# Designing a minibinder against an OmpH family protein

The target was an OmpH family outer membrane protein from a Saprospiraceae bacterium.

Target sequence: MKHLFMVFFLFFIGFTMNGQKNITFINQQVENLEIQLVKKGEHLKLTTLQLEELSKIFNEKFERVQTVLAKYSVKSEVSKEMTKIEDEFTPKVESILTFNQRLALHNERKKPVKSSLE

Starting binder sequence: DDDDDDDNGDDGEIMGRALQIWQQFKAGLISRSEARRRLRRLRESVRDNPPLQAFIEAILDLIEARSDQ

Here is the predicted structure of the unmutated complex.
């Protein structure tokens, strides 16, 4: 067992986790995006570079959502602010994605092949 | 800090889950009734946190306002 190295490594991990309460939000947003991409193909999975850039964008989004929670308690105001946030951050997220990744997200929403008439 | 089952949940987790459900509904991955059910369950998990409850209810309003997806 790595005695002193394990202690230092666990301390470093703990310090990082204590300093970033936004990490769960970021992971949820990234996971949601990757689920939609991977449905269209494993080759559309987010790369490490994309994950790093998206993490910065989603951290900014987290701060905006936190501000909404701190400032508004009326759900109609929260809804309005969240719509603004989604409209602002959607193009930022899409700017990180490749053309094929963006195309996959677009096709998922509309389903271009509808064999059924219903 | 007297207990873990109240508001000790990570606000980021709840916000992220609510947005995830909303985006999956907008993407057509889940129906409106399924999104509503998941958001109600999420709201139950924060029953003593009024700001997060209001947040989740705001997302529910966004789902209801989309008439037909």

All structures and outcomes described here were predicted by computation, and none was measured in an experiment.

## The binder's tail and third helix

The first variant carried D68E, in the loop at the binder's C-terminus, where D68 had no stable contact with the target. The substitution was computed to be neutral, and the starting design remained the current lead. E68 did not engage the target either. Elsewhere, binder Q20 gained packing and a hydrogen bond with target Q28, and binder E57 settled against target K75, without an overall benefit. Lengthening an acidic side chain away from the interface probably changed little that mattered.

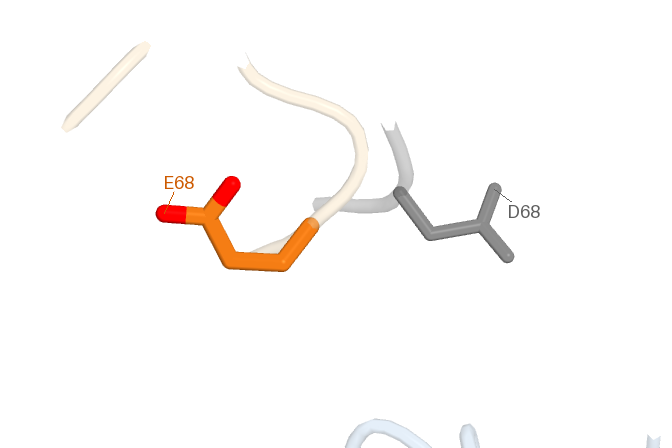
Close-up of D68E, with the old side chain gray and the new one orange; target residues, blue in these close-ups, are too distant to appear here. Dashes in these pictures mark polar contacts in a single prediction; the text follows the consensus of the predictions, so the two can differ.

E57Y altered a glutamate on the binder's third helix that only grazed target K75. This was computed to be strongly unfavorable. The variant could not be placed reliably on the target, so its contacts could not be read. A glutamate can attract a nearby lysine without packing tightly against it, and the loss of that charge, the bulk of the ring, or both may have been responsible.

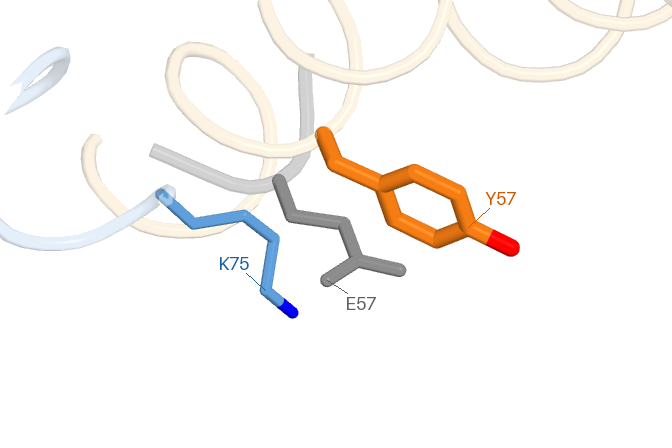
Close-up of E57Y with target K75.

One turn earlier on that helix, A54W replaced an alanine that lightly brushed target S73 and K75. The change was computed to be highly unfavorable, leaving no trustworthy model of the complex. A light contact does not necessarily mean there is space to fill: alanine may have let the helix lie close to this target loop, where tryptophan would need much more room.

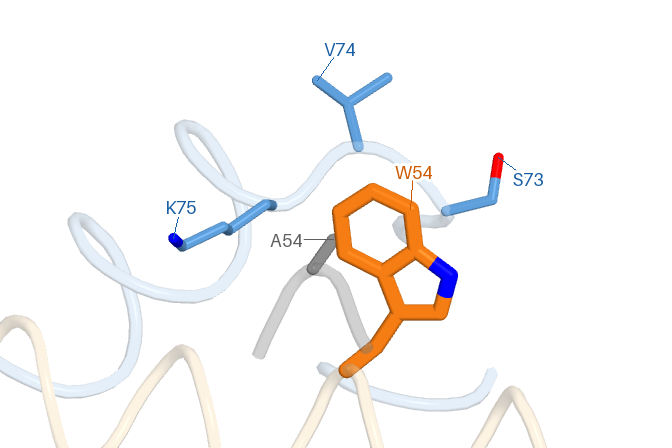
Close-up of A54W with target S73, V74 and K75.

The next variant combined R17Q/D61N. Binder R17, on the first helix, had only a marginal contact with target Q28, while binder D61, on the third, packed against target K75 and formed a salt bridge with it. Together the substitutions were computed to be strongly unfavorable, and the binding arrangement became uncertain. Asparagine resembles aspartate in shape but lacks its charge, making loss of the salt bridge a plausible cause. R17Q was never tested alone, however, so its share is unknown.

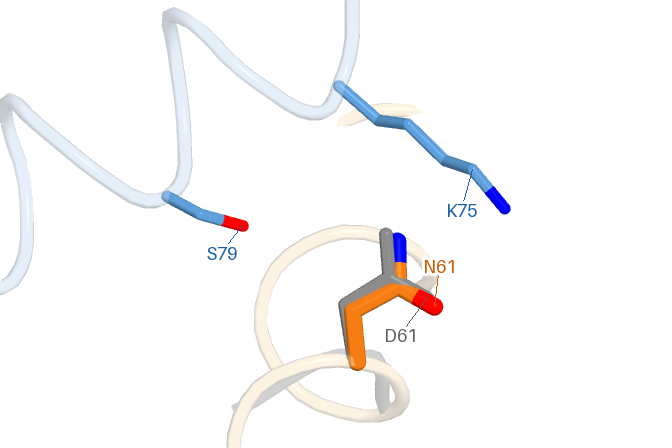
Close-up of D61N with target K75 and S79, with the variant laid onto the earlier design's pose.

## The first helix and the hydrophobic patch

G12N added a side chain early in the binder's first helix, where the glycine had made faint contact with target T24, F25 and F62. It was computed to be favorable, and this variant became the current lead. N12 packed against target K21, F62 and Q66 and hydrogen-bonded to Q66. Its small amide seemed well suited to a spot where a hydrophobic surface meets polar residues.

The rest of the interface shifted as well. Binder L19 exchanged target M82 for V65, and binder A54 and E57 packed against target S73 and K75, respectively. Binder E13 lost its packing with target T24, as did binder Q20 with target N32. The benefit may therefore have come from both the new hydrogen bond and a different seating of the helices.

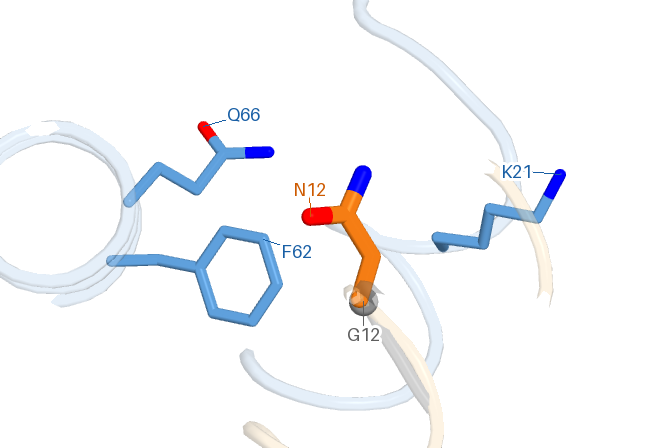
Close-up of G12N with target K21, F62 and Q66, with the old binder laid onto the new pose.

F55Y added a hydroxyl to a phenylalanine on the binder's third helix that lay against target V65, L69, V78 and M82. Small as it was, the change was computed to be severely unfavorable, and no dependable bound structure emerged. Those target side chains are all hydrophobic. A hydroxyl buried among them would probably give up its hydrogen bonds to water without finding a replacement, and it might also crowd the site.

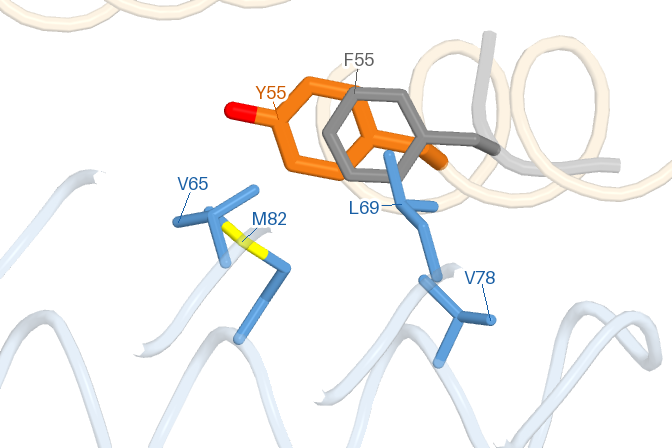
Close-up of F55Y with target V65, L69, V78 and M82.

L19R/A58V changed the first and third helices at once. Binder L19 rested on target F25 and V65, and binder A58 lay against target V78 and S79, with a backbone hydrogen bond to S79. The pair was computed to be strongly unfavorable and gave no reliable placement. Arginine would bring a positive charge onto a hydrophobic surface close to target K61, which made it the likelier culprit, although this variant could not separate the two substitutions.

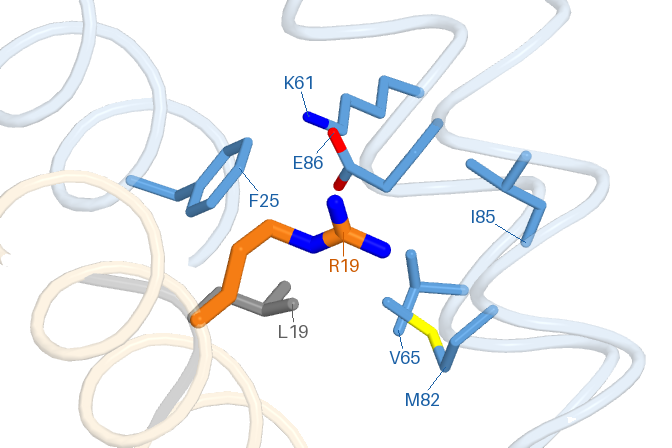
Close-up of L19R with target F25, K61, V65, M82, I85 and E86, with the variant laid onto the earlier design's pose.

With L19F, the binder leucine touching target F25 and V65 became an aromatic residue. This was computed to be unfavorable, so the lead kept its leucine. F19 retained those partners and also reached target K61 and M82, but binder M15 lost its packing against target Q66. The larger, rigid ring may have nudged the helix out of its preferred position, a reminder that touching more of the target need not mean fitting it better.

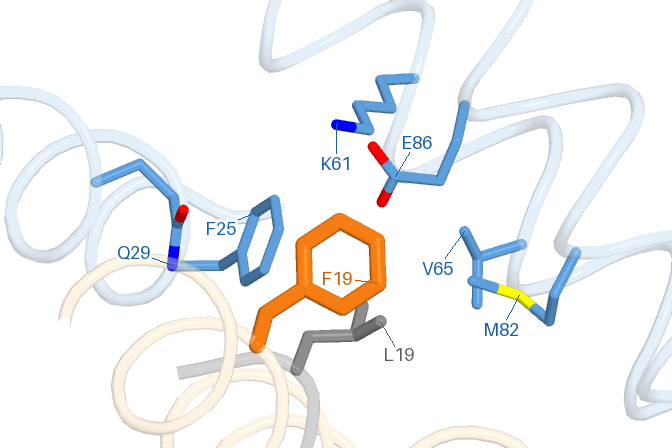
Close-up of L19F with target F25, Q29, K61, V65, M82 and E86.

G9L was made near the start of the first helix, at a binder glycine with no lasting target contact. Its computed effect was neutral, and it was not carried forward. L9 also stayed clear of the target. Leucine generally suits a helix better than glycine does, but any such advantage did not show in the outcome.

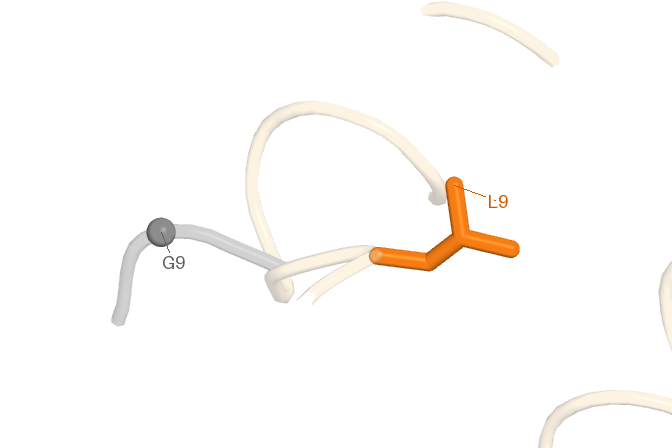
Close-up of G9L, with the old binder laid onto the new pose and no target residue near enough to be drawn.

Farther along that helix, Q23R replaced a binder glutamine that, in the current lead, sat loosely beside target Q29, N32 and K61. The substitution was computed to be highly unfavorable, and the complex could not be modelled with confidence. Such light contacts do not readily explain so large an effect. One possibility is that arginine was too long for the space or was repelled by target K61.

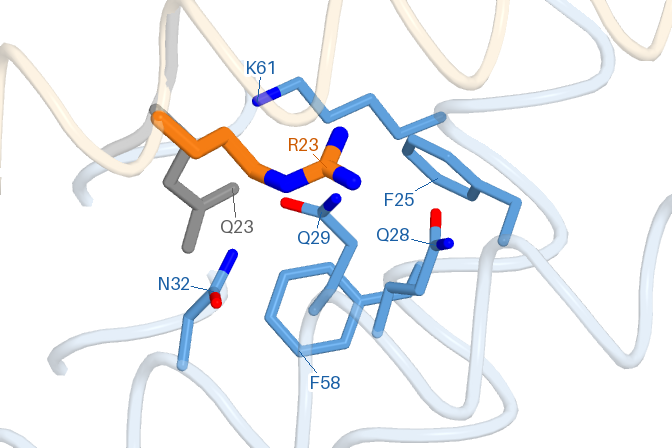
Close-up of Q23R with target F25, Q28, Q29, N32, F58 and K61, with the variant laid onto the earlier design's pose.

M15Y/F55V involved two binder residues that shared a hydrophobic patch. M15 packed against target F62, V65, Q66 and L69, and F55 against target V65, L69, V78 and M82. This combination was computed to be strongly unfavorable, with no credible bound arrangement. Tyrosine is bulkier and less adaptable than methionine, while valine is much shorter than phenylalanine. The variant may have crowded one part of the patch and left a cavity in another, but neither substitution was examined alone.

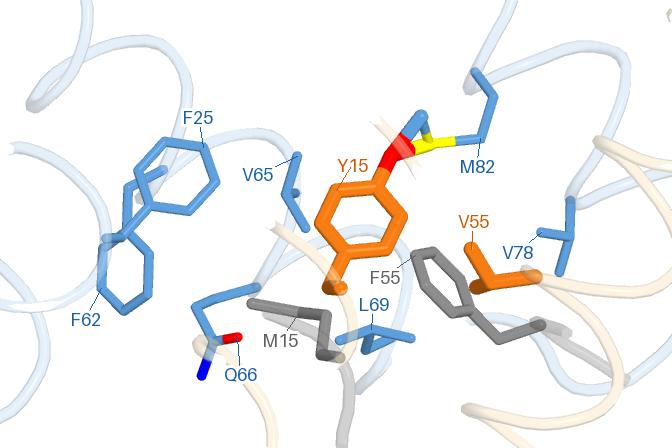
Close-up of M15Y/F55V with target F25, F62, V65, Q66, L69, V78 and M82.

L19Q put a polar amide in place of the binder leucine that contacted target F25 and V65. It was computed to be very unfavorable, and the binder's position on the target was unresolved. Glutamine is close to leucine in size and carries no charge, so its polarity was the likely problem. That reading also fitted the outcome of the variant containing L19R.

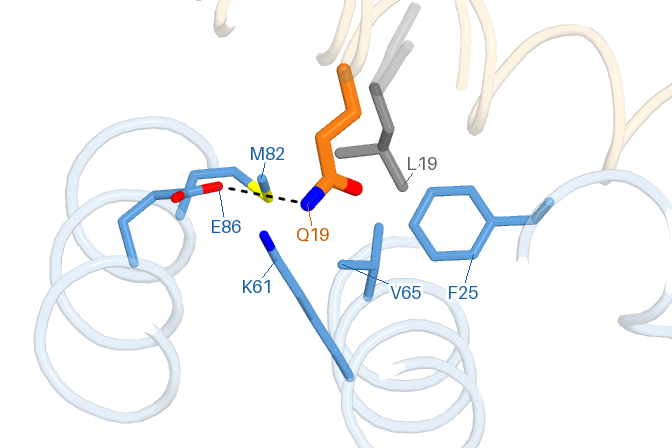
Close-up of L19Q with target F25, K61, V65, M82 and E86.

L19M exchanged the same leucine, still lying against target F25 and V65, for a thioether side chain. The result was computed to be neutral, and leucine stayed in the current lead. M19 kept both partners and extended to target M82. Taken together, the variants at binder position 19 suggested a preference for a medium-sized hydrophobic side chain, with flexible methionine adapting more easily than a phenyl ring.

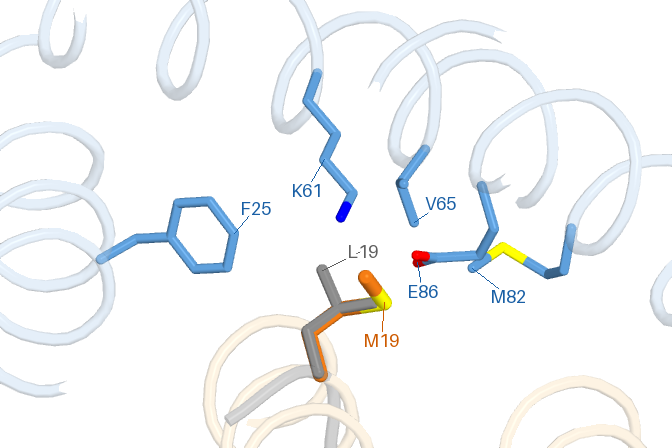
Close-up of L19M with target F25, K61, V65, M82 and E86.

## The rim and the outlying positions

A27L enlarged an alanine at the C-terminal end of the binder's first helix, where it packed against target Q36. This was computed to be strongly favorable, and the variant, now carrying G12N/A27L, became the current lead. L27 packed against target N32 and L33 and made a backbone hydrogen bond with Q36. Nearby, binder Q23 gained hydrogen bonds to target N32 and the backbone of target Q29, while on the third helix binder A54 packed against target K75. Leucine probably reached hydrophobic surface that alanine could not, steadying this end of the helix so that its polar groups could pair with the target.

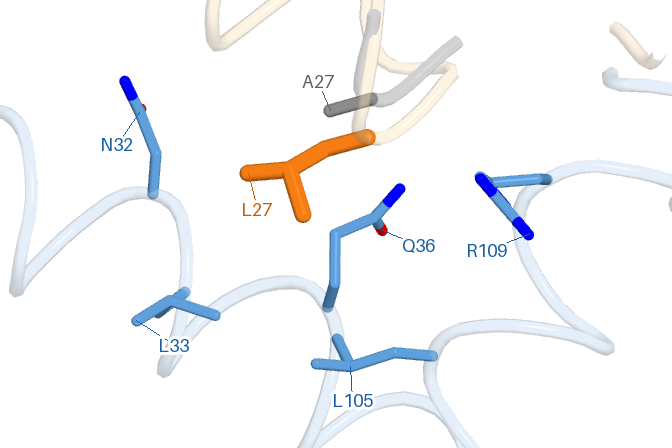
Close-up of A27L with target N32, L33, Q36, L105 and R109.

In R43L/A58V, binder R43 on the second helix had no persistent target contact, and binder A58 on the third packed against target V78 and S79. The pair was computed to be favorable, and both substitutions entered the current lead. L43 remained away from the target, whereas V58 kept the alanine's partners and added target M82. Binder P51 also came to rest on target L69.

Valine may have filled a little spare room beside the hydrophobic patch, but L43 could have contributed through the binder's own fold, so neither can be credited alone. Valine was evidently tolerated in this background, which supported the suspicion that arginine had been the difficulty in L19R/A58V.

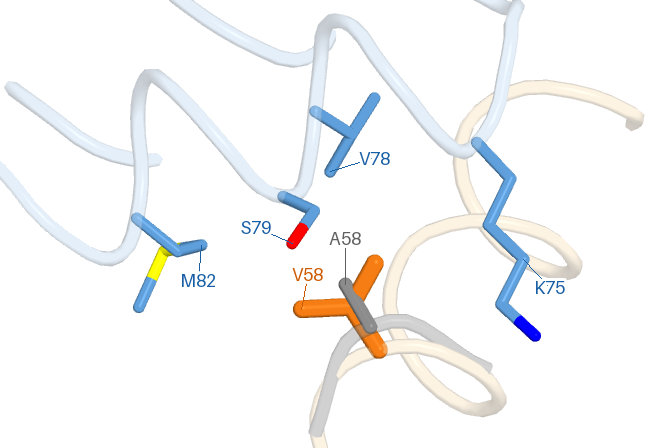
Close-up of A58V with target K75, V78, S79 and M82.

D10T removed a negative charge near the start of the binder's first helix, where D10 had no consistent contact with the target. It was computed to be neutral and was not kept. T10 found no partner either, and, like its neighbor at binder position 9, the site seemed to lie outside the interface.

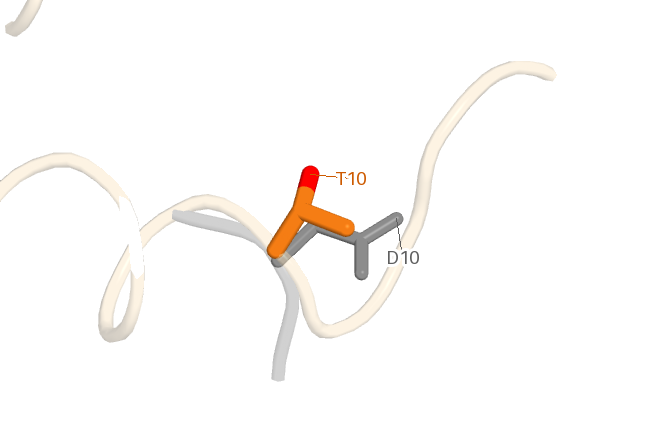
Close-up of D10T, with no target residue close enough to be drawn.

## The interface as a whole

The best design overall carried G12N/A27L/R43L/A58V. Relative to the start it was computed to be strongly favorable, and its interface was predicted with confidence.

Final binder sequence: DDDDDDDNGDDNEIMGRALQIWQQFKLGLISRSEARRRLRRLLESVRDNPPLQAFIEVILDLIEARSDQ

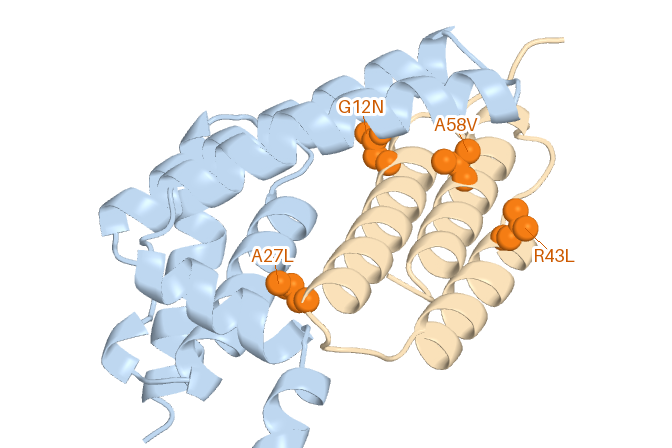
The whole final complex, with the target pale blue, the binder pale orange and the side chains that differ from the start shown as orange spheres.

The predictions favor a binder whose first and third helices cover the hydrophobic surface formed by target F25, F62, V65, L69, V78 and M82. In the best design, binder M15, L19, F55 and V58 did this. Position 19 appeared to need leucine or methionine, and position 55 favored phenylalanine over tyrosine. The support for M15 and V58 rests on their contacts and on paired substitutions.

Around that core, the predictions favor asparagine at binder position 12, hydrogen-bonding to target Q66, and leucine at 27, against target N32, L33 and Q36. They also favor keeping binder Q23 beside target Q29 and N32, a small residue at binder position 54, and the acidic binder residues E57 and, less certainly, D61 near target K75. Binder W22 and K26 engaged target E86 through a hydrogen bond and a salt bridge, respectively, but were never varied. Also untested were the like-charge pairings of binder K26 with target K61 and binder R66 with target R109.

The predictions argue against polar groups in the hydrophobic core, arginine at binder position 23, and the aromatic side chains tried at binder positions 19, 54 and 57. The substitutions at binder positions 9, 10 and 68, away from the target, made little computed difference.